The target was acylphosphatase from Chlamydiota.

Target sequence: MHDEATYFLFRGRVQGVFFRATAKEIADRAGIKGFVRNLPGGEVELLAQGTQAQRAKLEKELLSAFCCTLVKKESRPLERSFDGFKIEF

Starting nanobody, numbered sequentially along the chain: DVQLVESGGGLVQPGGSLRLSCAASGDIFSSLDLGWYRQAPGKQRELVATIMINGNTWYADSVKGRFTISRDNAKNTVYLQMNSLRPEDTAVYYCNAEERVGYTTTAEYWGQGTLVTVSS

Modelled complex:
Amino acid sequence: MHDEATYFLFRGRVQGVFFRATAKEIADRAGIKGFVRNLPGGEVELLAQGTQAQRAKLEKELLSAFCCTLVKKESRPLERSFDGFKIEF
Amino acid sequence: DVQLVESGGGLVQPGGSLRLSCAASGDIFSSLDLGWYRQAPGKQRELVATIMINGNTWYADSVKGRFTISRDNAKNTVYLQMNSLRPEDTAVYYCNAEERVGYTTTAEYWGQGTLVTVSS
Repeated sequence: MHDEATYFLFRGRVQGVFFRATAKEIADRAGIKGFVRNLPGGEVELLAQGTQAQRAKLEKELLSAFCCTLVKKESRPLERSFDGFKIEF
Repeated sequence: DVQLVESGGGLVQPGGSLRLSCAASGDIFSSLDLGWYRQAPGKQRELVATIMINGNTWYADSVKGRFTISRDNAKNTVYLQMNSLRPEDTAVYYCNAEERVGYTTTAEYWGQGTLVTVSS
């Protein structure tokens, strides 16, 4: 079985550049692949492909560093390959 | 328009301490989210620490427990206290700030950097 992906949806003060930059820094250091992207209406979506421990670290650090809540967390099958972790627009 | 000016860099021995400062011009400092990046020679720039307008902080694993970010809104200044410095902390340190209106980033500001060298 390939590495799993987890889809996250964050709500709160999350659409600044530092939320996405922090996510990317954590992901790059851990070897997590995927993306983070601002959505219309103020939420941020994040897809993380990596080990469960790597994904949990990303989640905990973002929730601790930002005034935000996690409103969705879903396991997803890997539908495409990612070349690293990207901030998308 | 905000200008960011870093200071406090220099040469320090391993195990030593430095305090970096980043002074911001203008009167919107209390509305800025702030961060410190660093870039060592030949390496990619990395985010080191952030501090949000509500005071929440984040630290990269490489500096956690040794570095402390803080802000003083009365002085329009963000600080990075760096303790227990090691040679791998040698880098140019950059202050970065973000201004937003609602969900929209209206501006991002960068300082020119201050060099920290940790060596015997």

All structures and outcomes here were computed, and no binding was measured.

## Trial 1: D33Y+N54L

With D33Y+N54L, the modelled interface deteriorated sharply. In CDR1, D33 had formed a salt bridge with target R13 and rested against target F18, while N54 in CDR2 only grazed target C67. Tyrosine removed the charge and added bulk, but the variant could not be placed reliably, and neither mutation could be singled out.

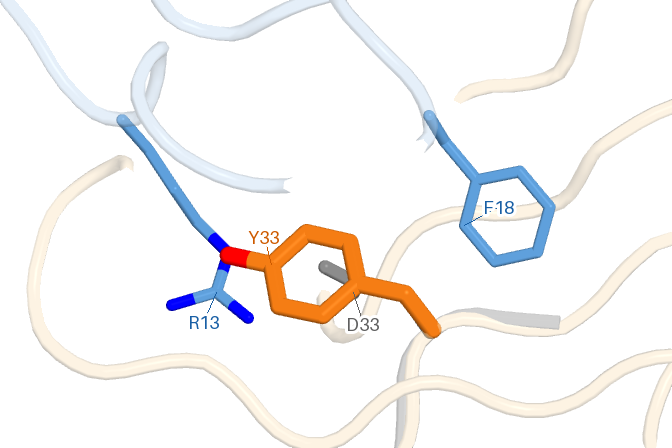
D33Y laid onto the parent's pose near target R13 and F18, with the old side chain gray, the new one orange and target residues blue. Each close-up shows one of several predicted models, with close polar atoms joined by dashes; a bond that most other predictions lack is treated as absent in the text.

## Trial 2: R100K

R100K alone caused a large deterioration of the modelled interface and left the binding pose uncertain. This CDR3 arginine had lain against target R13 and G16, despite sharing the charge of R13. Lysine may have kept the repulsion while losing the packing offered by a flat guanidinium group.

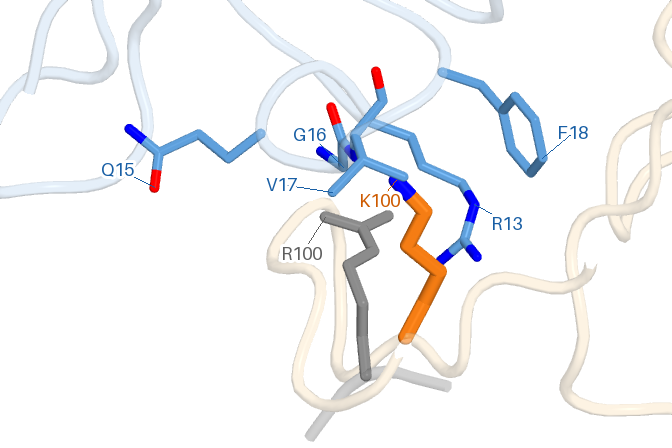
R100K laid onto the parent's pose, beside target R13, Q15 and G16.

## Trial 3: G35M+T57Y+W58Q

The modelled interface deteriorated severely with G35M+T57Y+W58Q, and no dependable pose emerged. W58 in CDR2 had covered target T22, E25, I26 and A65 and hydrogen-bonded to target E61. Glutamine was unlikely to replace that broad surface, although enlarging binder G35 and T57, at the fringes of target F18 and A65 respectively, could also have contributed.

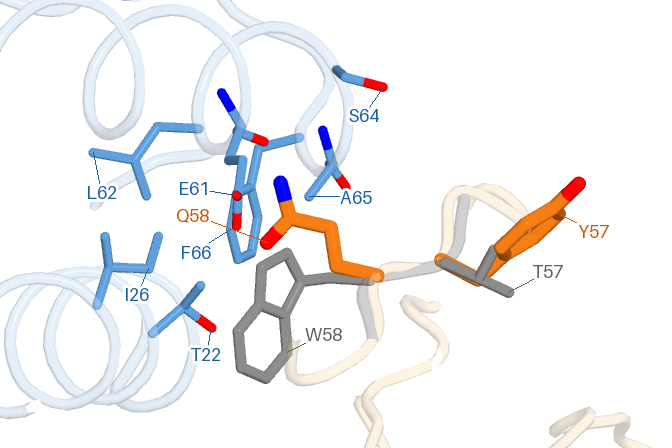
W58Q and T57Y laid onto the parent's pose, near target T22, I26, E61 and A65.

## Trial 4: M52Q

After M52Q in CDR2, the modelled interface deteriorated markedly. Methionine had contacted target F18 and F66. Glutamine kept F66, exchanged F18 for target V17 and hydrogen-bonded to the backbone of target A65. Elsewhere, binder D33 and I53 lost their contacts with target R13, and binder L47 left target T22. In this parent sequence, the losses apparently outweighed the gains.

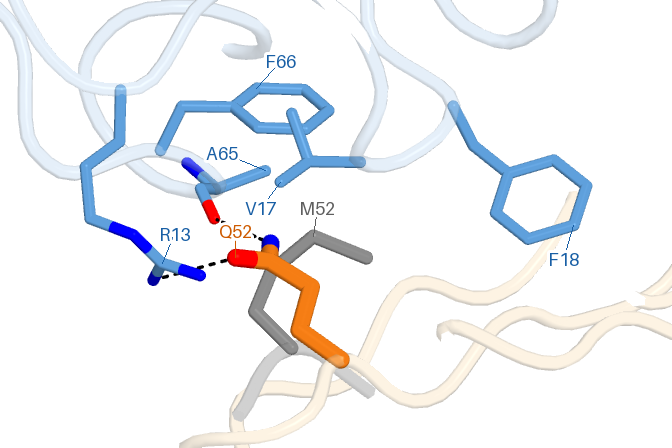
M52Q among target R13, V17, F18, A65 and F66.

## Trial 5: L34V+Y103S+T105R

L34V+Y103S+T105R also produced a large deterioration in the modelled interface. In CDR3, Y103 had rested on target G41 and G42, whereas serine only brushed target Q15. R105 gained packing against target V17 but brought a positive charge near target R20, a plausible penalty. Position 34 in CDR1 remained at the margin of target F18.

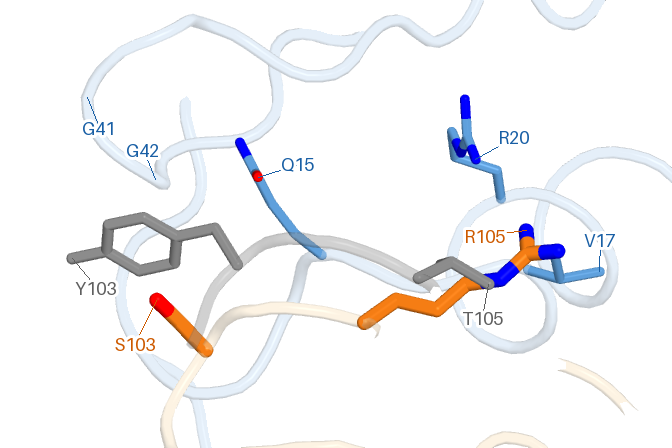
Y103S and T105R with target Q15, V17, R20, G41 and G42.

## Trial 6: W58Y+T105Q

Under W58Y+T105Q, the modelled interface deteriorated greatly, with no reliable placement of the binder. T105 had made little contact with target V17, so the loss of W58 was the likelier cause. Tyrosine's smaller ring may not have spanned the helical patch from target T22 to A65 while also reaching target E61.

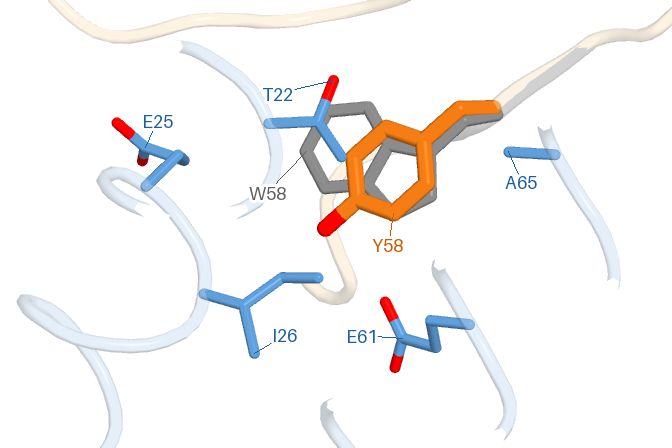
W58Y laid onto the parent's pose, against target T22, E25, I26, E61 and A65.

## Trial 7: D33Q+Y103N

A steep deterioration of the modelled interface followed D33Q+Y103N. The mutations removed the charge that paired with target R13 and the ring that lay on target G41 and G42. Without a trustworthy pose, their effects could not be separated, and the starting design remained the parent sequence.

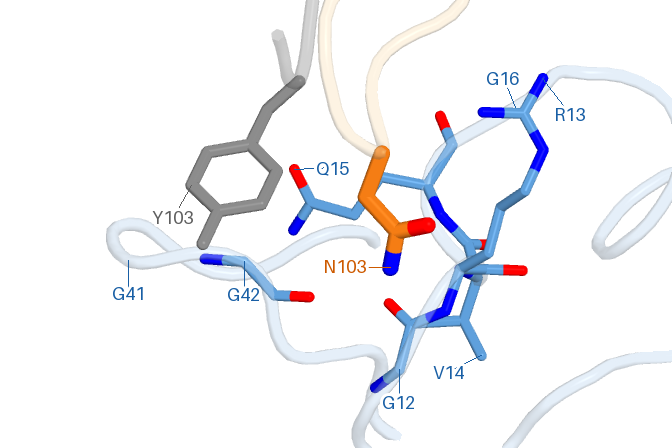
Y103N laid onto the parent's pose, near target Q15, G41 and G42.

## Trial 8: R100D+Y103G+T104G

The modelled interface improved with R100D+Y103G+T104G, which became the parent sequence. D100 lay against target Q15 and removed the positive charge beside target R13. G103 gave up the tyrosine's packing, but G104 formed a backbone hydrogen bond to target N38, where threonine had made no stable contact.

Binder T106 and E98 also gained hydrogen bonds, to target R20 and the target F18 backbone respectively, while binder M52 lost contact with F18. Reduced repulsion and a more flexible CDR3 may both have helped, though no mutation was tested separately.

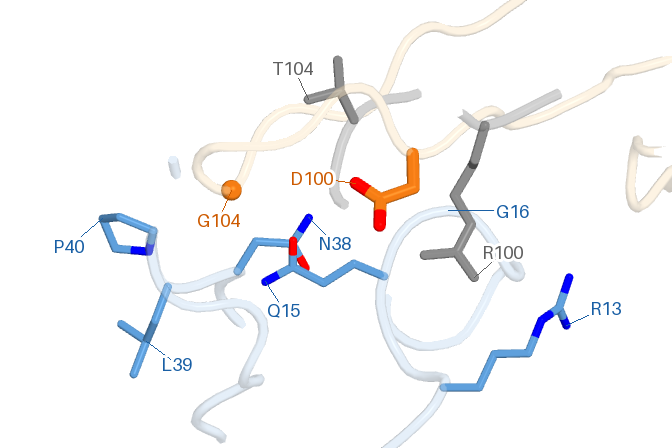
R100D and T104G with target R13, Q15, N38 and P40.

## Trial 9: D33E+G103R

D33E+G103R made the modelled interface deteriorate. E33 kept the salt bridge to target R13 and the packing against target V17 and F18, and R103, like glycine, hardly reached target P40. These contacts did not explain the decline, but binder M52 lost target F66 and binder I53 lost target R13, suggesting that CDR2 had been disturbed.

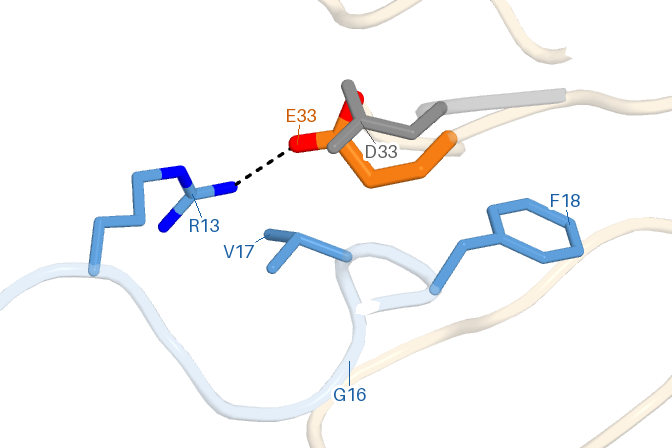
D33E beside target R13, G16, V17 and F18.

## Trial 10: D33N+T50S

The modelled interface was essentially unchanged by D33N+T50S, and the parent sequence was retained. N33 traded the salt bridge with target R13 for a hydrogen bond to the target G16 backbone. Both N33 and S50, in CDR2, stayed against target F18. The salt bridge therefore appeared replaceable in this setting.

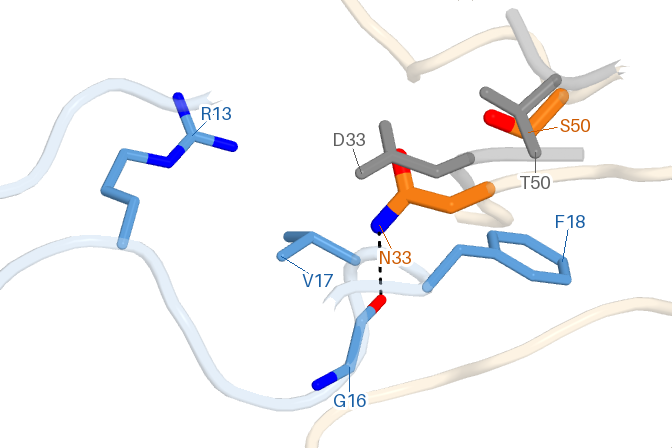
D33N and T50S with target R13, G16, V17 and F18.

## Trial 11: T106S

With T106S in CDR3, the modelled interface deteriorated. Threonine had hydrogen-bonded to target R20 and N38; serine kept R20 but exchanged N38 for the target G16 backbone. Binder E98 gained a salt bridge with R20 yet lost its bond to the target V17 backbone. Threonine's methyl group may have held the hydroxyl in a more useful orientation.

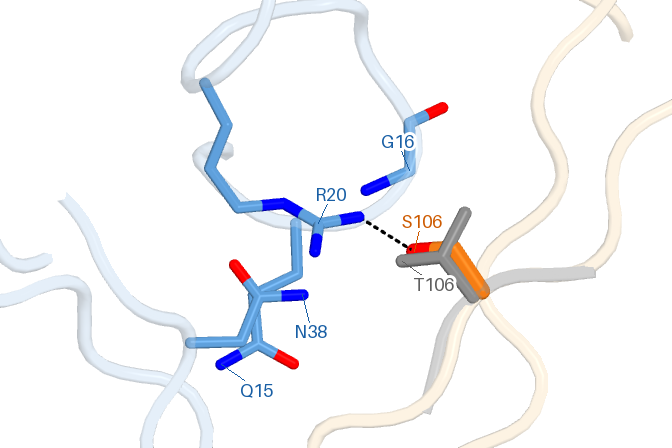
T106S near target Q15, G16, R20 and N38.

## Trial 12: G103A+G104L

The modelled interface deteriorated substantially with G103A+G104L. A103 made no lasting contact. L104 settled against target N38, L39 and P40, but its backbone hydrogen bond to N38 disappeared, as did the bonds from binder T106 to N38 and from binder E98 to target V17. The added nonpolar surface seemed a poor exchange for the close fit that the glycines allowed.

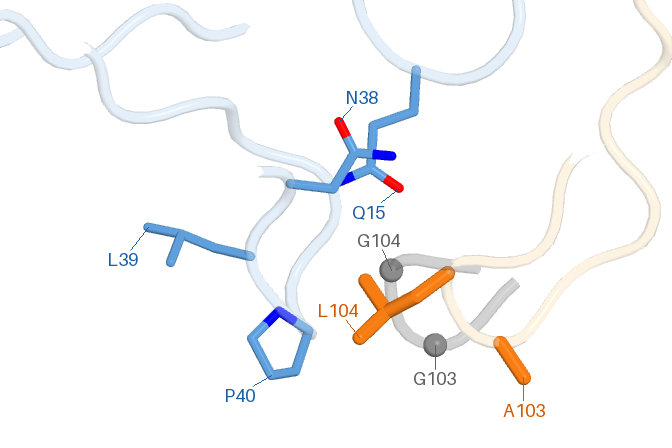
G104L and G103A with target Q15, N38, L39 and P40.

## Trial 13: M52Q

In the parent sequence from trial 8, M52Q improved the modelled interface and was carried forward. Methionine now contacted only target F66, whereas glutamine hydrogen-bonded to target R13 and the target A65 backbone. Framework residue L47 also gained a backbone hydrogen bond to target E25.

The same mutation had done badly in trial 4. Here methionine had no packing against target F18 to give up, and the neighbouring contacts survived, so the remodelled CDR3 had probably changed the cost of the exchange.

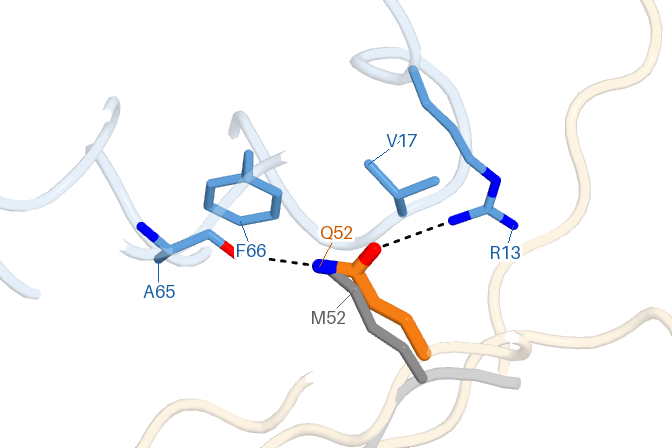
M52Q among target R13, V17, A65 and F66.

## Trial 14: D33L+G104Y

D33L+G104Y led to a severe deterioration of the modelled interface, and the pose became uncertain. Leucine replaced the charged partner of target R13 with a larger, branched side chain. Tyrosine added bulk where the glycine backbone had bonded to target N38. Crowding at either site was plausible.

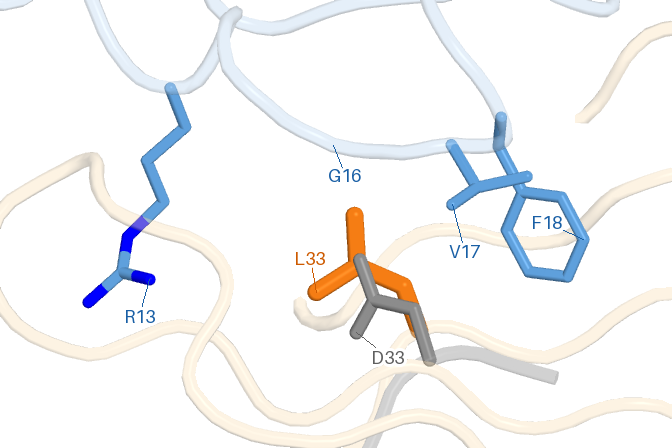
D33L near target R13, G16, V17 and F18.

## Trial 15: T50G+N56H+N96H

The modelled interface deteriorated heavily after T50G+N56H+N96H, with no convincing pose. T50 in CDR2 and N96 in CDR3 had both flanked target F18, while binder N56 only skimmed target A65. Removing one side chain and enlarging the other may have spoiled the pocket around F18, although N56H could not be excluded.

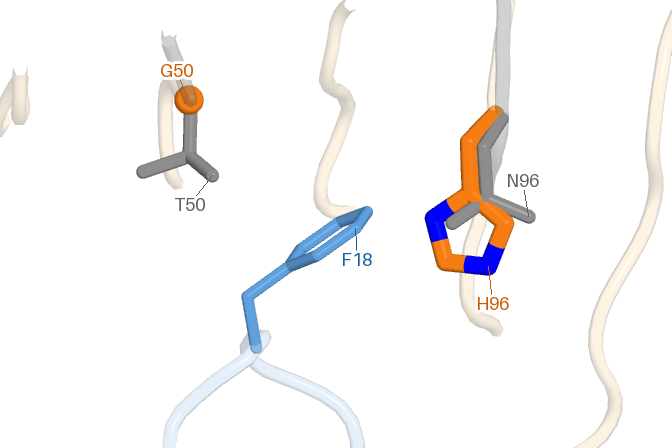
N96H and T50G laid onto the parent's pose, around target F18.

## Trial 16: D33A+E99L

D33A+E99L improved the modelled interface and gave the next parent sequence. A33 kept the packing against target V17 and F18 without a salt bridge to target R13. Binder Q52 gained contact with V17 and lost its bond to R13, while position 99 in CDR3 still only grazed target G16. A small nonpolar residue may have suited the V17 and F18 surface, but the contacts did not show which mutation was responsible.

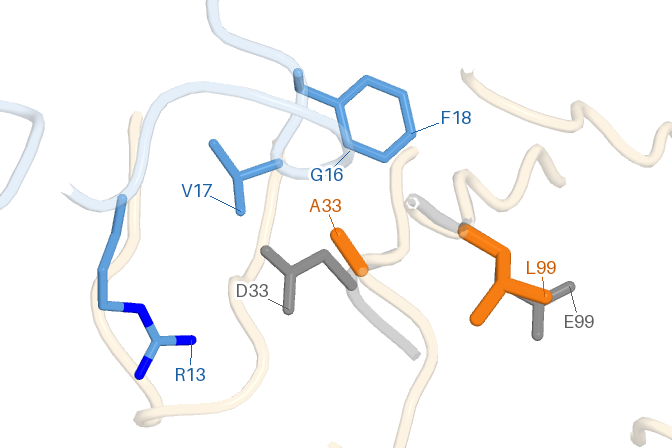
D33A and E99L with target R13, G16, V17 and F18.

## Trial 17: L34I+I53S

With L34I+I53S, the modelled interface improved, and both mutations were kept. In CDR2, I53 had scarcely reached target R13, whereas the serine hydroxyl hydrogen-bonded to it. Binder W58 regained packing against target I26 and A65 and its bond to target E61. Position 34 stayed peripheral to target F18, so a polar partner for R13 was the more evident explanation, though it was not isolated.

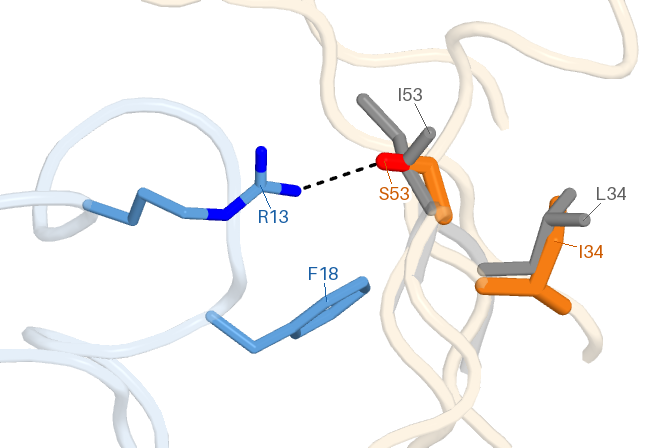
I53S and L34I with target R13 and F18.

## Final design and target preferences

The best design carried D33A+L34I+M52Q+I53S+E99L+R100D+Y103G+T104G. Its modelled interface was greatly improved over the start and was predicted with confidence.

Final sequence: DVQLVESGGGLVQPGGSLRLSCAASGDIFSSLAIGWYRQAPGKQRELVATIQSNGNTWYADSVKGRFTISRDNAKNTVYLQMNSLRPEDTAVYYCNAELDVGGGTTAEYWGQGTLVTVSS

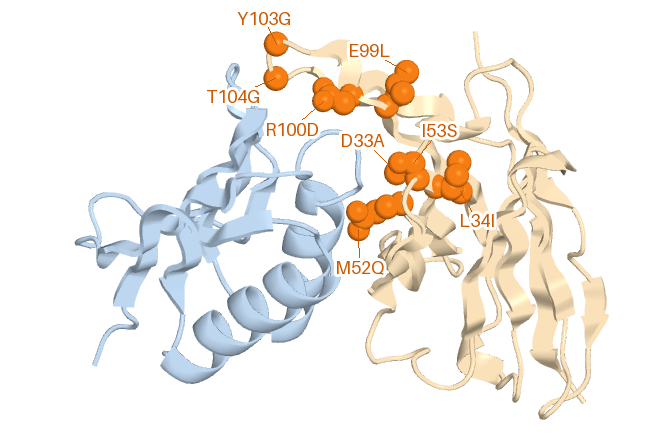
The whole final complex, with the target pale blue, the binder pale orange and side chains that differ from the start as orange spheres.

The predictions favored a close fit around target V17 and F18, with F18 enclosed by binder A33, L47, T50, N96 and E98. Small residues suited position 33, since every variant with a side chain larger than aspartate or asparagine fared worse, though always alongside another mutation. Target R13 was served by a neutral hydrogen-bonding partner, binder S53, and needed no salt bridge.

On the target's helices, the predictions favored the broad ring of binder W58 across T22, E25, I26 and A65, with a hydrogen bond to E61. Binder D61 paired with target K57, although it was never varied. Glutamine at binder position 52 was preferred only after CDR3 had changed.

In CDR3, the favored arrangement combined E98 bonding to the backbone of target V17 and F18, aspartate at 100, glycines at 103 and 104 for a close approach to target N38, and threonine at 106 linking target R20 and N38. The predictions argued against positive charges near target R13 or R20, bulky residues at binder positions 33 and 104, and smaller replacements for binder W58 or T106.